An acidic groove with a greasy floor poses a layered chemical problem: a binder has to satisfy exposed strand edges, cover hydrophobic side chains and live alongside carboxylates. Here the groove belonged to a spore coat protein U domain-containing protein from Vibrio.

Target sequence: MCRLKANLIYLTVSQFWMLGHVQADSLSMNISGYIGDQCEVNFGSNDTMDFSDEISRTLPFDIYCNQPIVLTISSKYGGLKHEDNELVNLTHYSINLDVSSINIATELNSEDITTPVQIDSFGAIPFSTIGKLGVTLEHSLLYAGYYKDVIEIDIYPSINNVTK

Starting 67-residue minibinder: NEDDSPGRRRRYIDIDSILFYSKRERALLRTGSASPPVRAAMEKRAEKLRKRREEIRRERAERRRRQ

Computed backbone of the complex, before any changes:
């Protein structure tokens, strides 16, 4: 068992050295492709929007992707939900999503995105850029209490969605 | 139905608000029109909401520390 594991480690190291001797340059040429398959979105420490004193807020976020993207956005409840009283109607809000470097400027209503909405960059590549998520309540809150919703944002390469 | 494509990251933004008093309730308190039992009930609810806000702040701070 230990001798087989040691031989497997030596075989993989030896094969890596032999592949490195024969194909070292070709391996280094492939590293950029591996890194290039990654897309991500990052809000940093700004993962909360508080509407206690305001009806409108904007939150910046960072995007990285070296390919055209599809951005998805959804709302868990479709509006601000009163934590304790389900009879209180949701407070709906509008979303203004802006990623100007890839020509994304979209306005959505929270009630329309309980199913994720996809926004294609149509071949535009963001690289390292900044987006803005704006949220505006349709009206001031009417009843005392704690209200909540969750917005989910995701990005991924659009190559799987491209027709030809 | 999650797609586990490499390099993708999903992000969640919490959206919340706390309203301690409705507009009407603030007017009642300012004018003194709320009866003592009604005022006491509104104050008790407001105190519960303040404690809830502190709890949420603590939970979010702990979540950020784990990141």
């Amino acid at each position: 068992m230990c001798r087989l594991k040691a031989n497997l480690i030596y075989l993989t190291v030896s094969q890596f050295w032999m592949l490195g001797h024969v194909q070292a340059d070709s391996l280094s040429m492939n590293i950029s492709g591996y890194i290039g398959d990654q897309c991500e979105v990052n809000f940093g420490s700004n993962d909360t929007m508080d509407f206690s004193d305001e009806i409108s807020r904007t939150l910046p976020f960072d995007i990285y992707c070296n390919q055209p993207i599809v951005l998805t956005i959804s709302s868990k409840y479709g509006g601000l939900k009163h934590e304790d009283n389900e009879l209180v109607n949701l407070t709906h809000y509008s979303i203004n999503l802006d990623v100007s470097s890839i020509n994304i400027a979209t306005e959505l209503n929270s009630e329309d995105i309980t199913t994720p909405v996809q926004i294609d960059s149509f071949g535009a590549i963001p690289f390292s850029t900044i987006g803005k998520l704006g949220v505006t309540l349709e009206h001031s809150l009417l009843y005392a209490g704690y209200y909540k919703d969750v917005i989910e944002i995701d990005i991924y390469p659009s190559i799987n969605n491209v027709t030809k | 139905n999650e797609d586990d494509s490499p390099g993708r990251r999903r992000r969640y933004i919490d959206i919340d608000s706390i309203l301690f008093y409705s507009k009407r309730e603030r007017a009642l308190l300012r004018t003194g029109s709320a009866s003592p039992p009604v005022r006491a009930a509104m104050e008790k609810r407001a105190e519960k909401l303040r404690k809830r806000r502190e709890e949420i702040r603590r939970e979010r701070a702990e979540r950020r520390r784990r990141q």

The starting binder laid a strand, Arg9 to Leu19, between target strands, with its second helix alongside. Each trial edited the best design so far, called the parent. All structures and effects came from comparing computed models of the complex, and none was measured.

## Trial 1: positions 8, 12 and 15

Predicted binding under R8H+Y12I+I15V was preserved, and the parent stayed. In the binder's loop, His8 replaced a salt bridge to target Asp154 with a hydrogen bond. On the strand, Ile12 only grazed target Val150 and Glu152, where tyrosine had rested. Val15 lost target Tyr93 and Val135 but still reached Phe51, Leu80 and Ile151, suggesting that a smaller β-branched hydrophobe could serve.

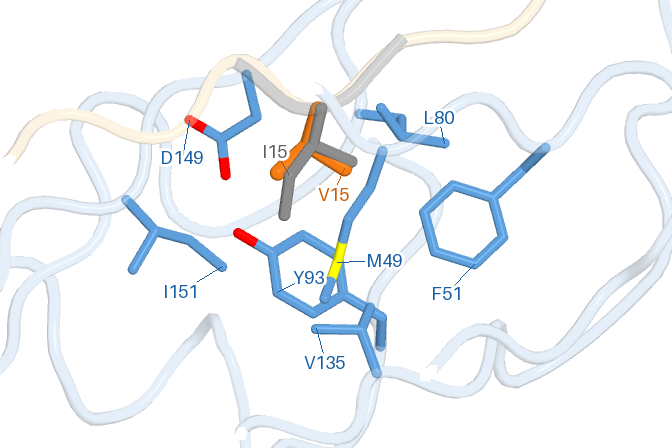
I15V is shown with target Phe51, Leu80, Tyr93 and Ile151, with the old side chain gray, the new one orange and target residues blue. The close-ups each come from a single predicted structure, whose polar contacts are dashed; the description keeps to bonds found in a majority of the models.

## Trial 2: positions 10 and 25

The modelled effect of R10H+E25N on binding was strongly detrimental, leaving no reliable placement for the binder. Its Arg10 had formed a salt bridge with target Glu152, while Glu25, in the first helix, only brushed target Ala144. Histidine is shorter and mostly neutral, so losing that bridge was a plausible cause, though neither edit was isolated.

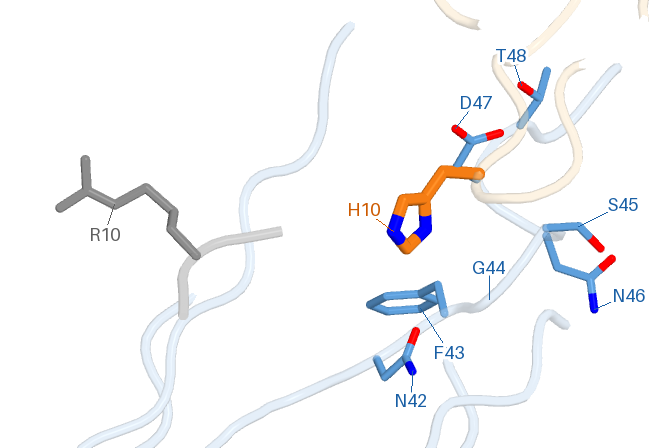
R10H is laid onto the parent's pose, with target Phe43, Asn46 and Asp47.

## Trial 3: positions 16, 17 and 21

Relative to the parent, D16E+S17E+Y21N seemed to strongly disfavor the predicted complex, whose geometry became uncertain. Binder Asp16 and Ser17 had paired with the target backbone at Met49, Phe51 and Tyr147, whereas the loop's Tyr21 was peripheral. Ser17 also sat against target Phe51, where a long, charged glutamate would probably fit poorly.

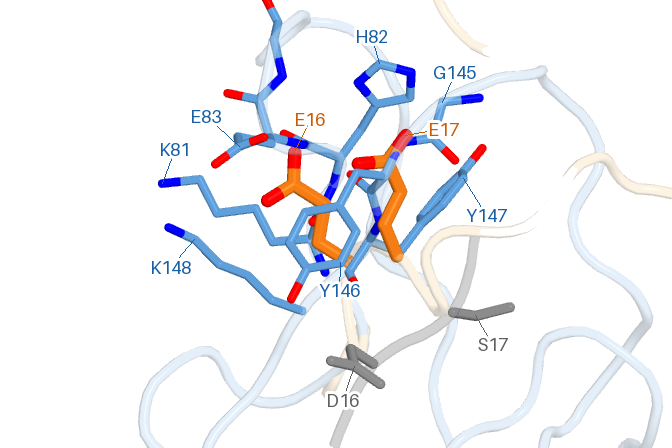
D16E+S17E is overlaid on the parent's pose, with target Glu83, Tyr146, Tyr147 and Lys148.

## Trial 4: positions 13, 22 and 49

For I13R+S22Y+L49V, the result was a large loss in predicted binding, with no dependable pose. Binder Ile13 had rested against target Phe43 and Leu59, a nonpolar patch ill suited to arginine's charge. Shortening the binder's helical Leu49, which met target Gly145, or enlarging its loosely engaged Ser22 may also have contributed.

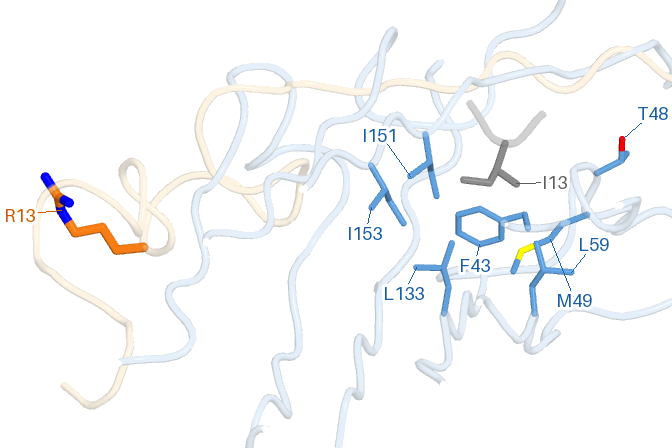
I13R is placed on the parent's pose, with target Phe43, Met49 and Leu59.

## Trial 5: positions 8, 15 and 17

Computed binding under R8I+I15H+S17H was severely impaired, and the binder could not be placed with confidence. The edits removed the charge that paired with target Asp154 and put polar rings at positions facing target Phe51. Histidine probably suited neither the hydrophobic pocket around binder Ile15 nor the space occupied by little Ser17.

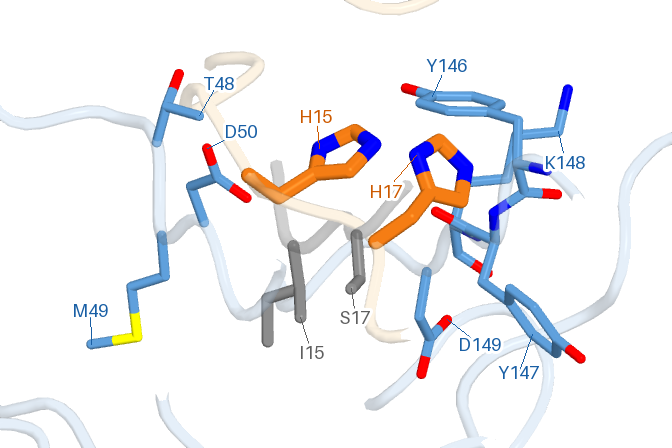
I15H+S17H is laid onto the parent's pose, with target Met49, Tyr147 and Asp149.

## Trial 6: positions 8, 13 and 17

The predicted effect of R8K+I13T+S17P was very unfavorable, with no trustworthy arrangement of the chains. Lysine kept the loop's charge, but threonine offered less hydrophobic surface to target Phe43 and Leu59. Proline lacks an amide hydrogen and distorts strands, so it could have disrupted the pairing of binder Ser17 with target Tyr147.

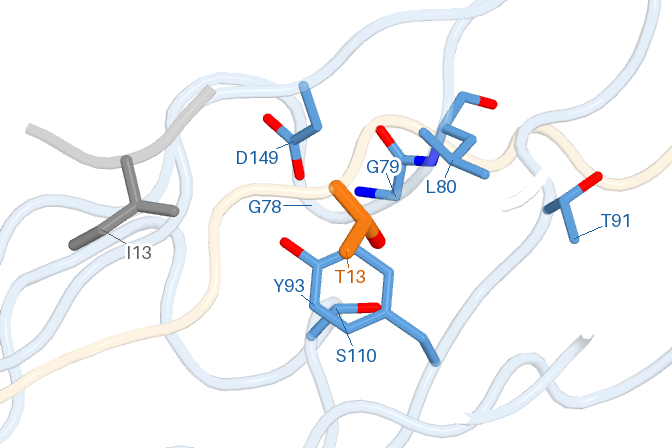
I13T is overlaid on the parent's pose, with target Leu80, Tyr93 and Asp149.

## Trial 7: positions 10, 16 and 63

Compared with the parent, R10I+D16L+R63K appeared to greatly disfavor association in the model, and the pose was unresolved. Binder Ile10 could not reproduce the salt bridge to target Glu152, and Lys63 shortened the helical side chain that had reached target Asp47. Leu16 removed a like-charge encounter with target Asp50, but any relief was evidently outweighed.

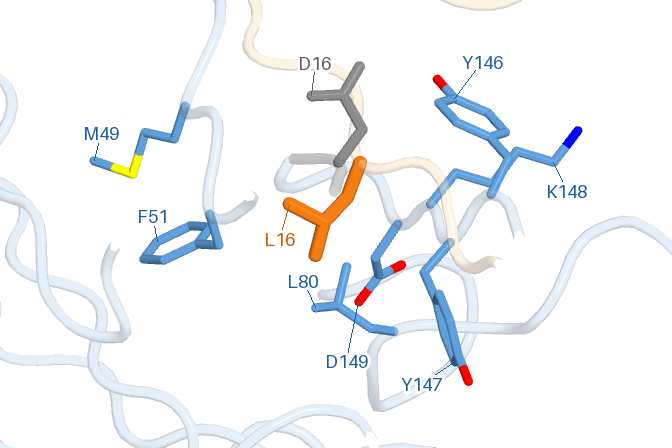
D16L is placed on the parent's pose, with target Met49, Phe51 and Tyr146.

## Trial 8: positions 21, 45 and 60

Predicted binding for Y21F+R45H+R60A showed a large loss against the parent. Binder Phe21 grazed target Ala144 as tyrosine had, His45 loosened the helix's contact there, and Ala60 gave up faint contacts with target Thr48 and Tyr146. Binder Asp16 lost its backbone hydrogen bond to target Phe51, but also its unfavorable proximity to Asp50. These modest changes did not readily explain so large a drop.

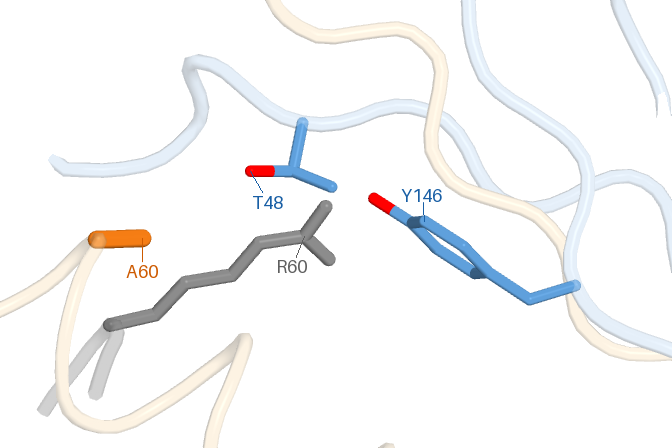
R60A is shown with target Thr48 and Tyr146.

## Trial 9: positions 11, 49 and 52

Expected binding under R11E+L49A+R52K was badly impaired, and no clear pose emerged. Binder Arg11 had lain against target Phe43, and reversing its charge probably invited repulsion from the acidic site. On the helix, the other edits shortened the side chains that had touched target Gly145 and formed a salt bridge with Glu83.

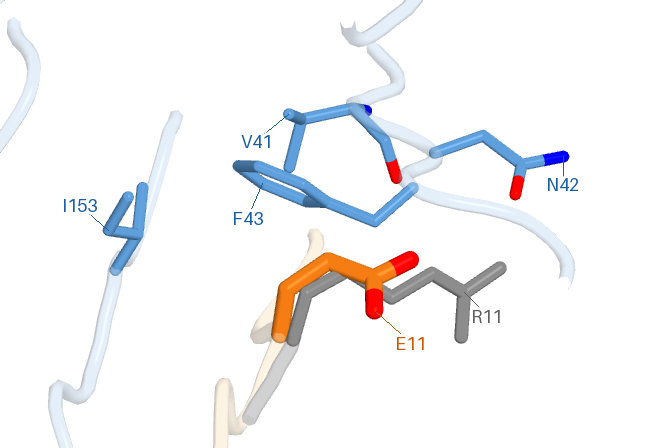
R11E is shown with target Val41, Phe43 and Ile153.

## Trial 10: positions 14, 15 and 60

The computed effect of D14E+I15E+R60E was strongly detrimental, leaving the binder's position uncertain. Its Ile15 had occupied the pocket lined by target Phe51, Leu80 and Ile151, where burying a carboxylate should be costly. Binder position 14 stayed acidic, while Glu60 added further negative charge to a design facing an acidic surface.

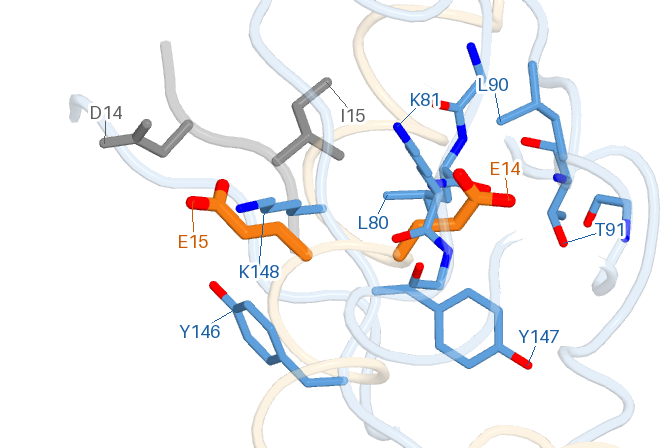
D14E+I15E is laid onto the parent's pose, with target Leu80, Tyr146 and Lys148.

## Trial 11: positions 11, 13 and 18

Relative to the parent, R11K+I13K+I18E was predicted to disfavor complex formation heavily, with no settled geometry. Binder Lys11 conserved a charge, but the other edits put charges where isoleucines had met target Phe43, Leu59 and Tyr146. As with arginine earlier, lysine at position 13 probably clashed with its nonpolar surroundings despite the nearby acids.

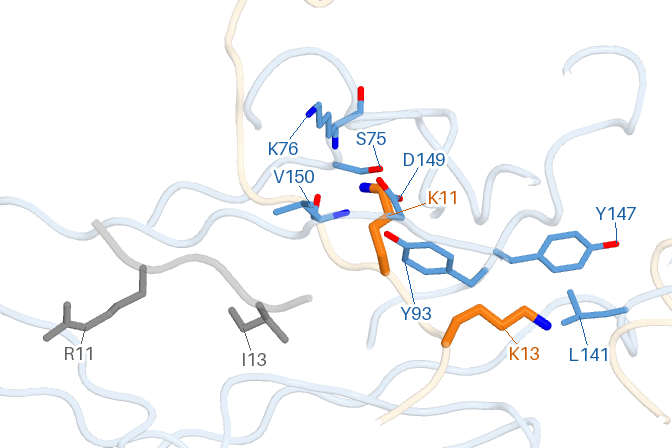
R11K+I13K is overlaid on the parent's pose, with target Tyr93, Tyr147 and Asp149.

## Trial 12: positions 9, 15 and 16

For R9K+I15Y+D16E, modelled binding fell far below the parent's, and the placement was unreliable. Binder Lys9 kept the charge that had paired with target Glu40, and Glu16 lengthened the acid beside target Asp50. The most drastic change was tyrosine, which may have been too bulky for the pocket at target Phe51 and Leu80.

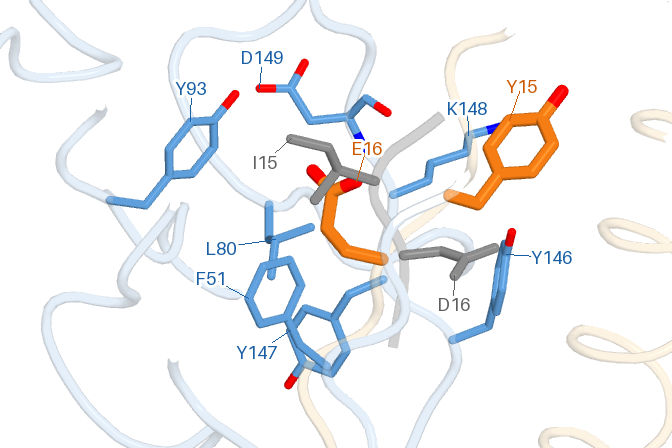
I15Y+D16E is placed on the parent's pose, with target Phe51, Leu80 and Tyr93.

## Trial 13: positions 12 and 15

Predicted binding under Y12P+I15L was sharply impaired, without a credible pose. Binder Tyr12 had covered target Val150 and Glu152, between strand residues paired with target Ile153 and Ile151. Proline probably distorted that stretch, so the trial said little about leucine at position 15 by itself.

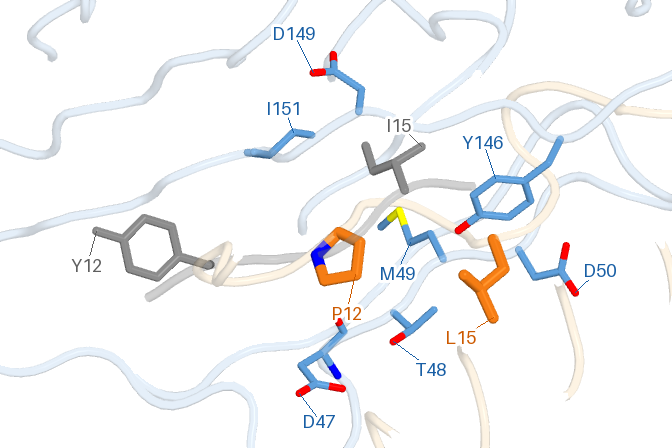
Y12P+I15L is laid onto the parent's pose, with target Met49, Asp149 and Ile151.

## Trial 14: positions 9 and 14

The predicted effect of R9S+D14N on binding was favorable, and this variant became the parent. Binder Ser9 gave up the salt bridge to target Glu40 but stayed against it, gaining a hydrogen bond to the backbone of target Val41 and main-chain pairing with Ile155. Binder Asn14 kept its pairing with target Asp47 and Met49, added a hydrogen bond to the Asp47 backbone and met Thr48.

Elsewhere, binder Asp16 and Arg60 engaged target Thr48, Asp16 no longer crowded target Asp50, and Ser17 lost its hydrogen bond to target Ser52. Longer strand pairing and reduced repulsion were both plausible explanations, but the edits were not separated.

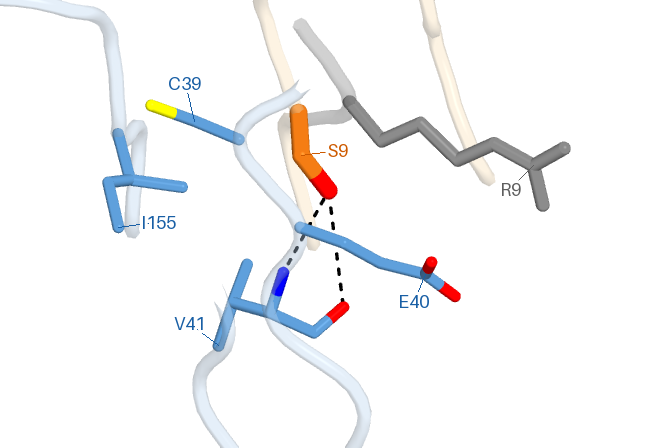
R9S is shown with target Cys39, Glu40, Val41 and Ile155.

## Trial 15: positions 14, 17 and 18

Relative to the new parent, N14A+S17A+I18F seemed to favor the modelled complex, and all three edits were carried forward. Binder Ala14 and Ala17 lost side-chain hydrogen bonds but kept their strand pairing and their respective contacts with target Thr48 and Phe51. Binder Phe18, like isoleucine, lay against target Tyr146 and bonded through its backbone to Ser52.

Binder Tyr12 gained a hydrogen bond to target Glu152 and Leu49 reached target Tyr146, while Arg60 lost its bond to target Thr48. A methyl beside one target ring and an aromatic face beside another may have improved the fit, though no single edit could be credited.

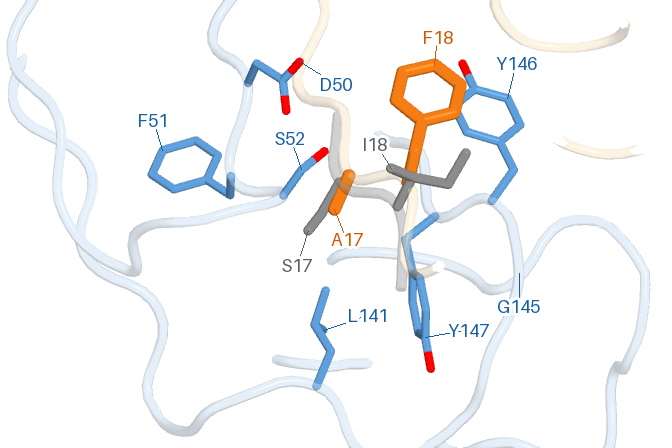
S17A+I18F is shown with target Phe51, Ser52, Tyr146 and Tyr147.

## Trial 16: positions 8, 12 and 19

For R8H+Y12L+L19I, the predicted result was parity with the parent, which was retained. Binder His8 again traded the salt bridge to target Asp154 for a hydrogen bond, and Arg10 lost its own bridge to that aspartate. Binder Leu12 covered target Val150 and Glu152 without tyrosine's hydrogen bond. Binder Ile19 added contacts with target Ser52 and Tyr147, with no net benefit.

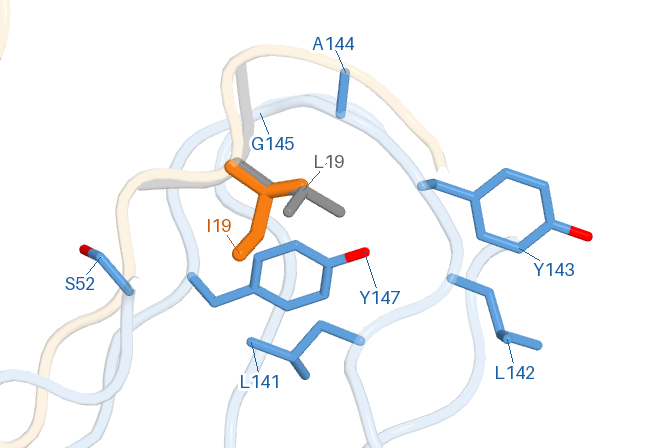
L19I is shown with target Ser52, Leu141, Tyr143 and Tyr147.

## Trial 17: positions 10, 15 and 49

Computed binding under R10F+I15N+L49S was greatly impaired. Binder Phe10 touched target Asp154 but forfeited the salt bridges to it and Glu152. Binder Asn15 kept its backbone pairing and hydrogen-bonded to target Tyr93, yet lost Met49 and Leu80. On the helix, Ser49 let go of target Gly145 and Tyr146. The new hydrogen bonds, including one from binder Lys23 to target Leu142, apparently could not repay the lost charge pairing and burial.

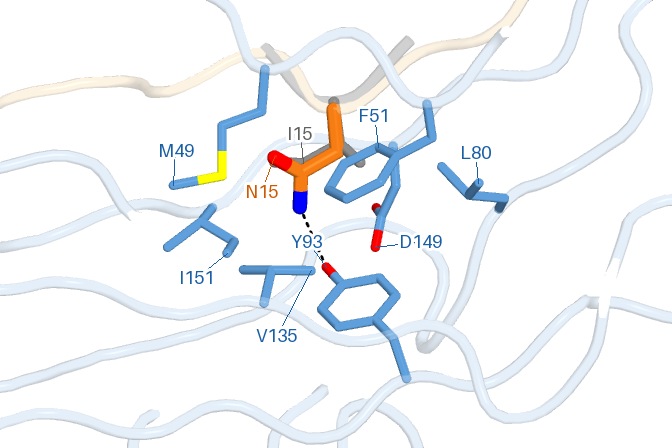
I15N is shown with target Met49, Phe51, Leu80 and Tyr93.

## Trial 18: positions 5, 6 and 19

The expected effect of S5P+P6N+L19I on binding was neutral, so the parent stayed. In the binder's loop, position 5 remained free of steady contact and position 6 only skimmed the target. Ile19 kept leucine's contacts with target Leu141, Tyr143 and Ala144 and again added Ser52 and Tyr147, suggesting that either hydrophobe fitted.

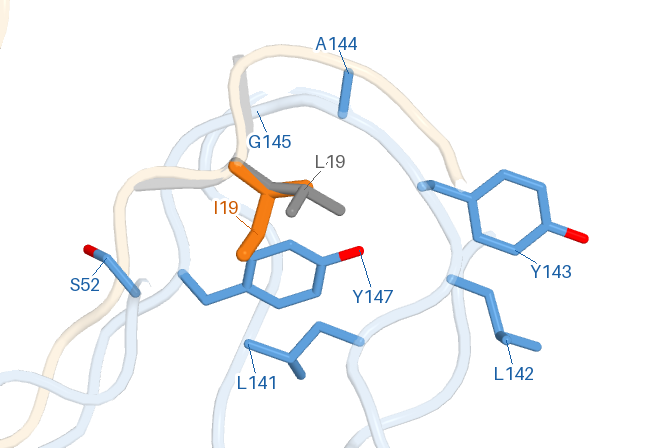
L19I is shown with target Ser52, Leu141, Ala144 and Tyr147.

The best design came from trial 15 and carried R9S+D14A+S17A+I18F relative to the start. Its predicted binding was far better, and its interface was modelled with confidence.

Final sequence: NEDDSPGRSRRYIAIDAFLFYSKRERALLRTGSASPPVRAAMEKRAEKLRKRREEIRRERAERRRRQ

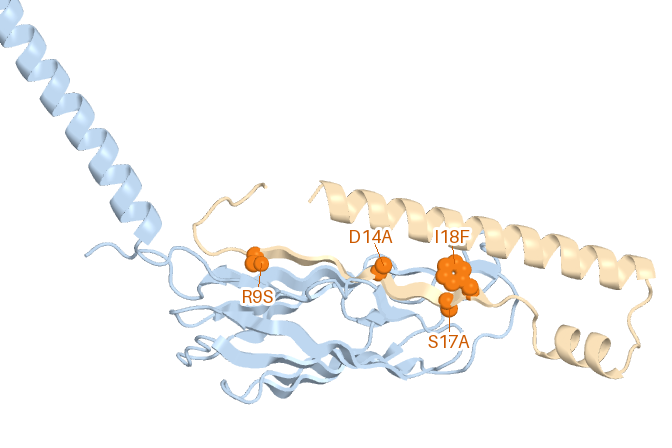
The whole final complex is shown with the target pale blue, the binder pale orange and side chains that differ from the start as orange spheres.

The predictions favored an unbroken binder strand from position 9 to 19, paired with both edges of the groove. Its hydrophobic anchors were Ile13 against target Phe43 and Leu59, isoleucine or valine at 15 against target Phe51 and Leu80, and leucine or isoleucine at 19 beside target Leu141. The favored combinations had serine at 9, a neutral residue at 14, alanine at 17 and phenylalanine at 18 against target Tyr146.

Around that core, the best model kept binder Arg10 beside target Glu152 and Asp154, along with binder Arg11, Asp16 and Leu49, while helical arginines paired with target Asp47, Asp50 and Glu83. Binder position 8 tolerated histidine, and 12 tolerated aliphatic side chains. Since every trial combined edits, the warnings remain inferences: the predictions disfavored proline in the strand, polar or charged residues at 13 and 15, bulk at 17, added negative charge and replacement of Arg10.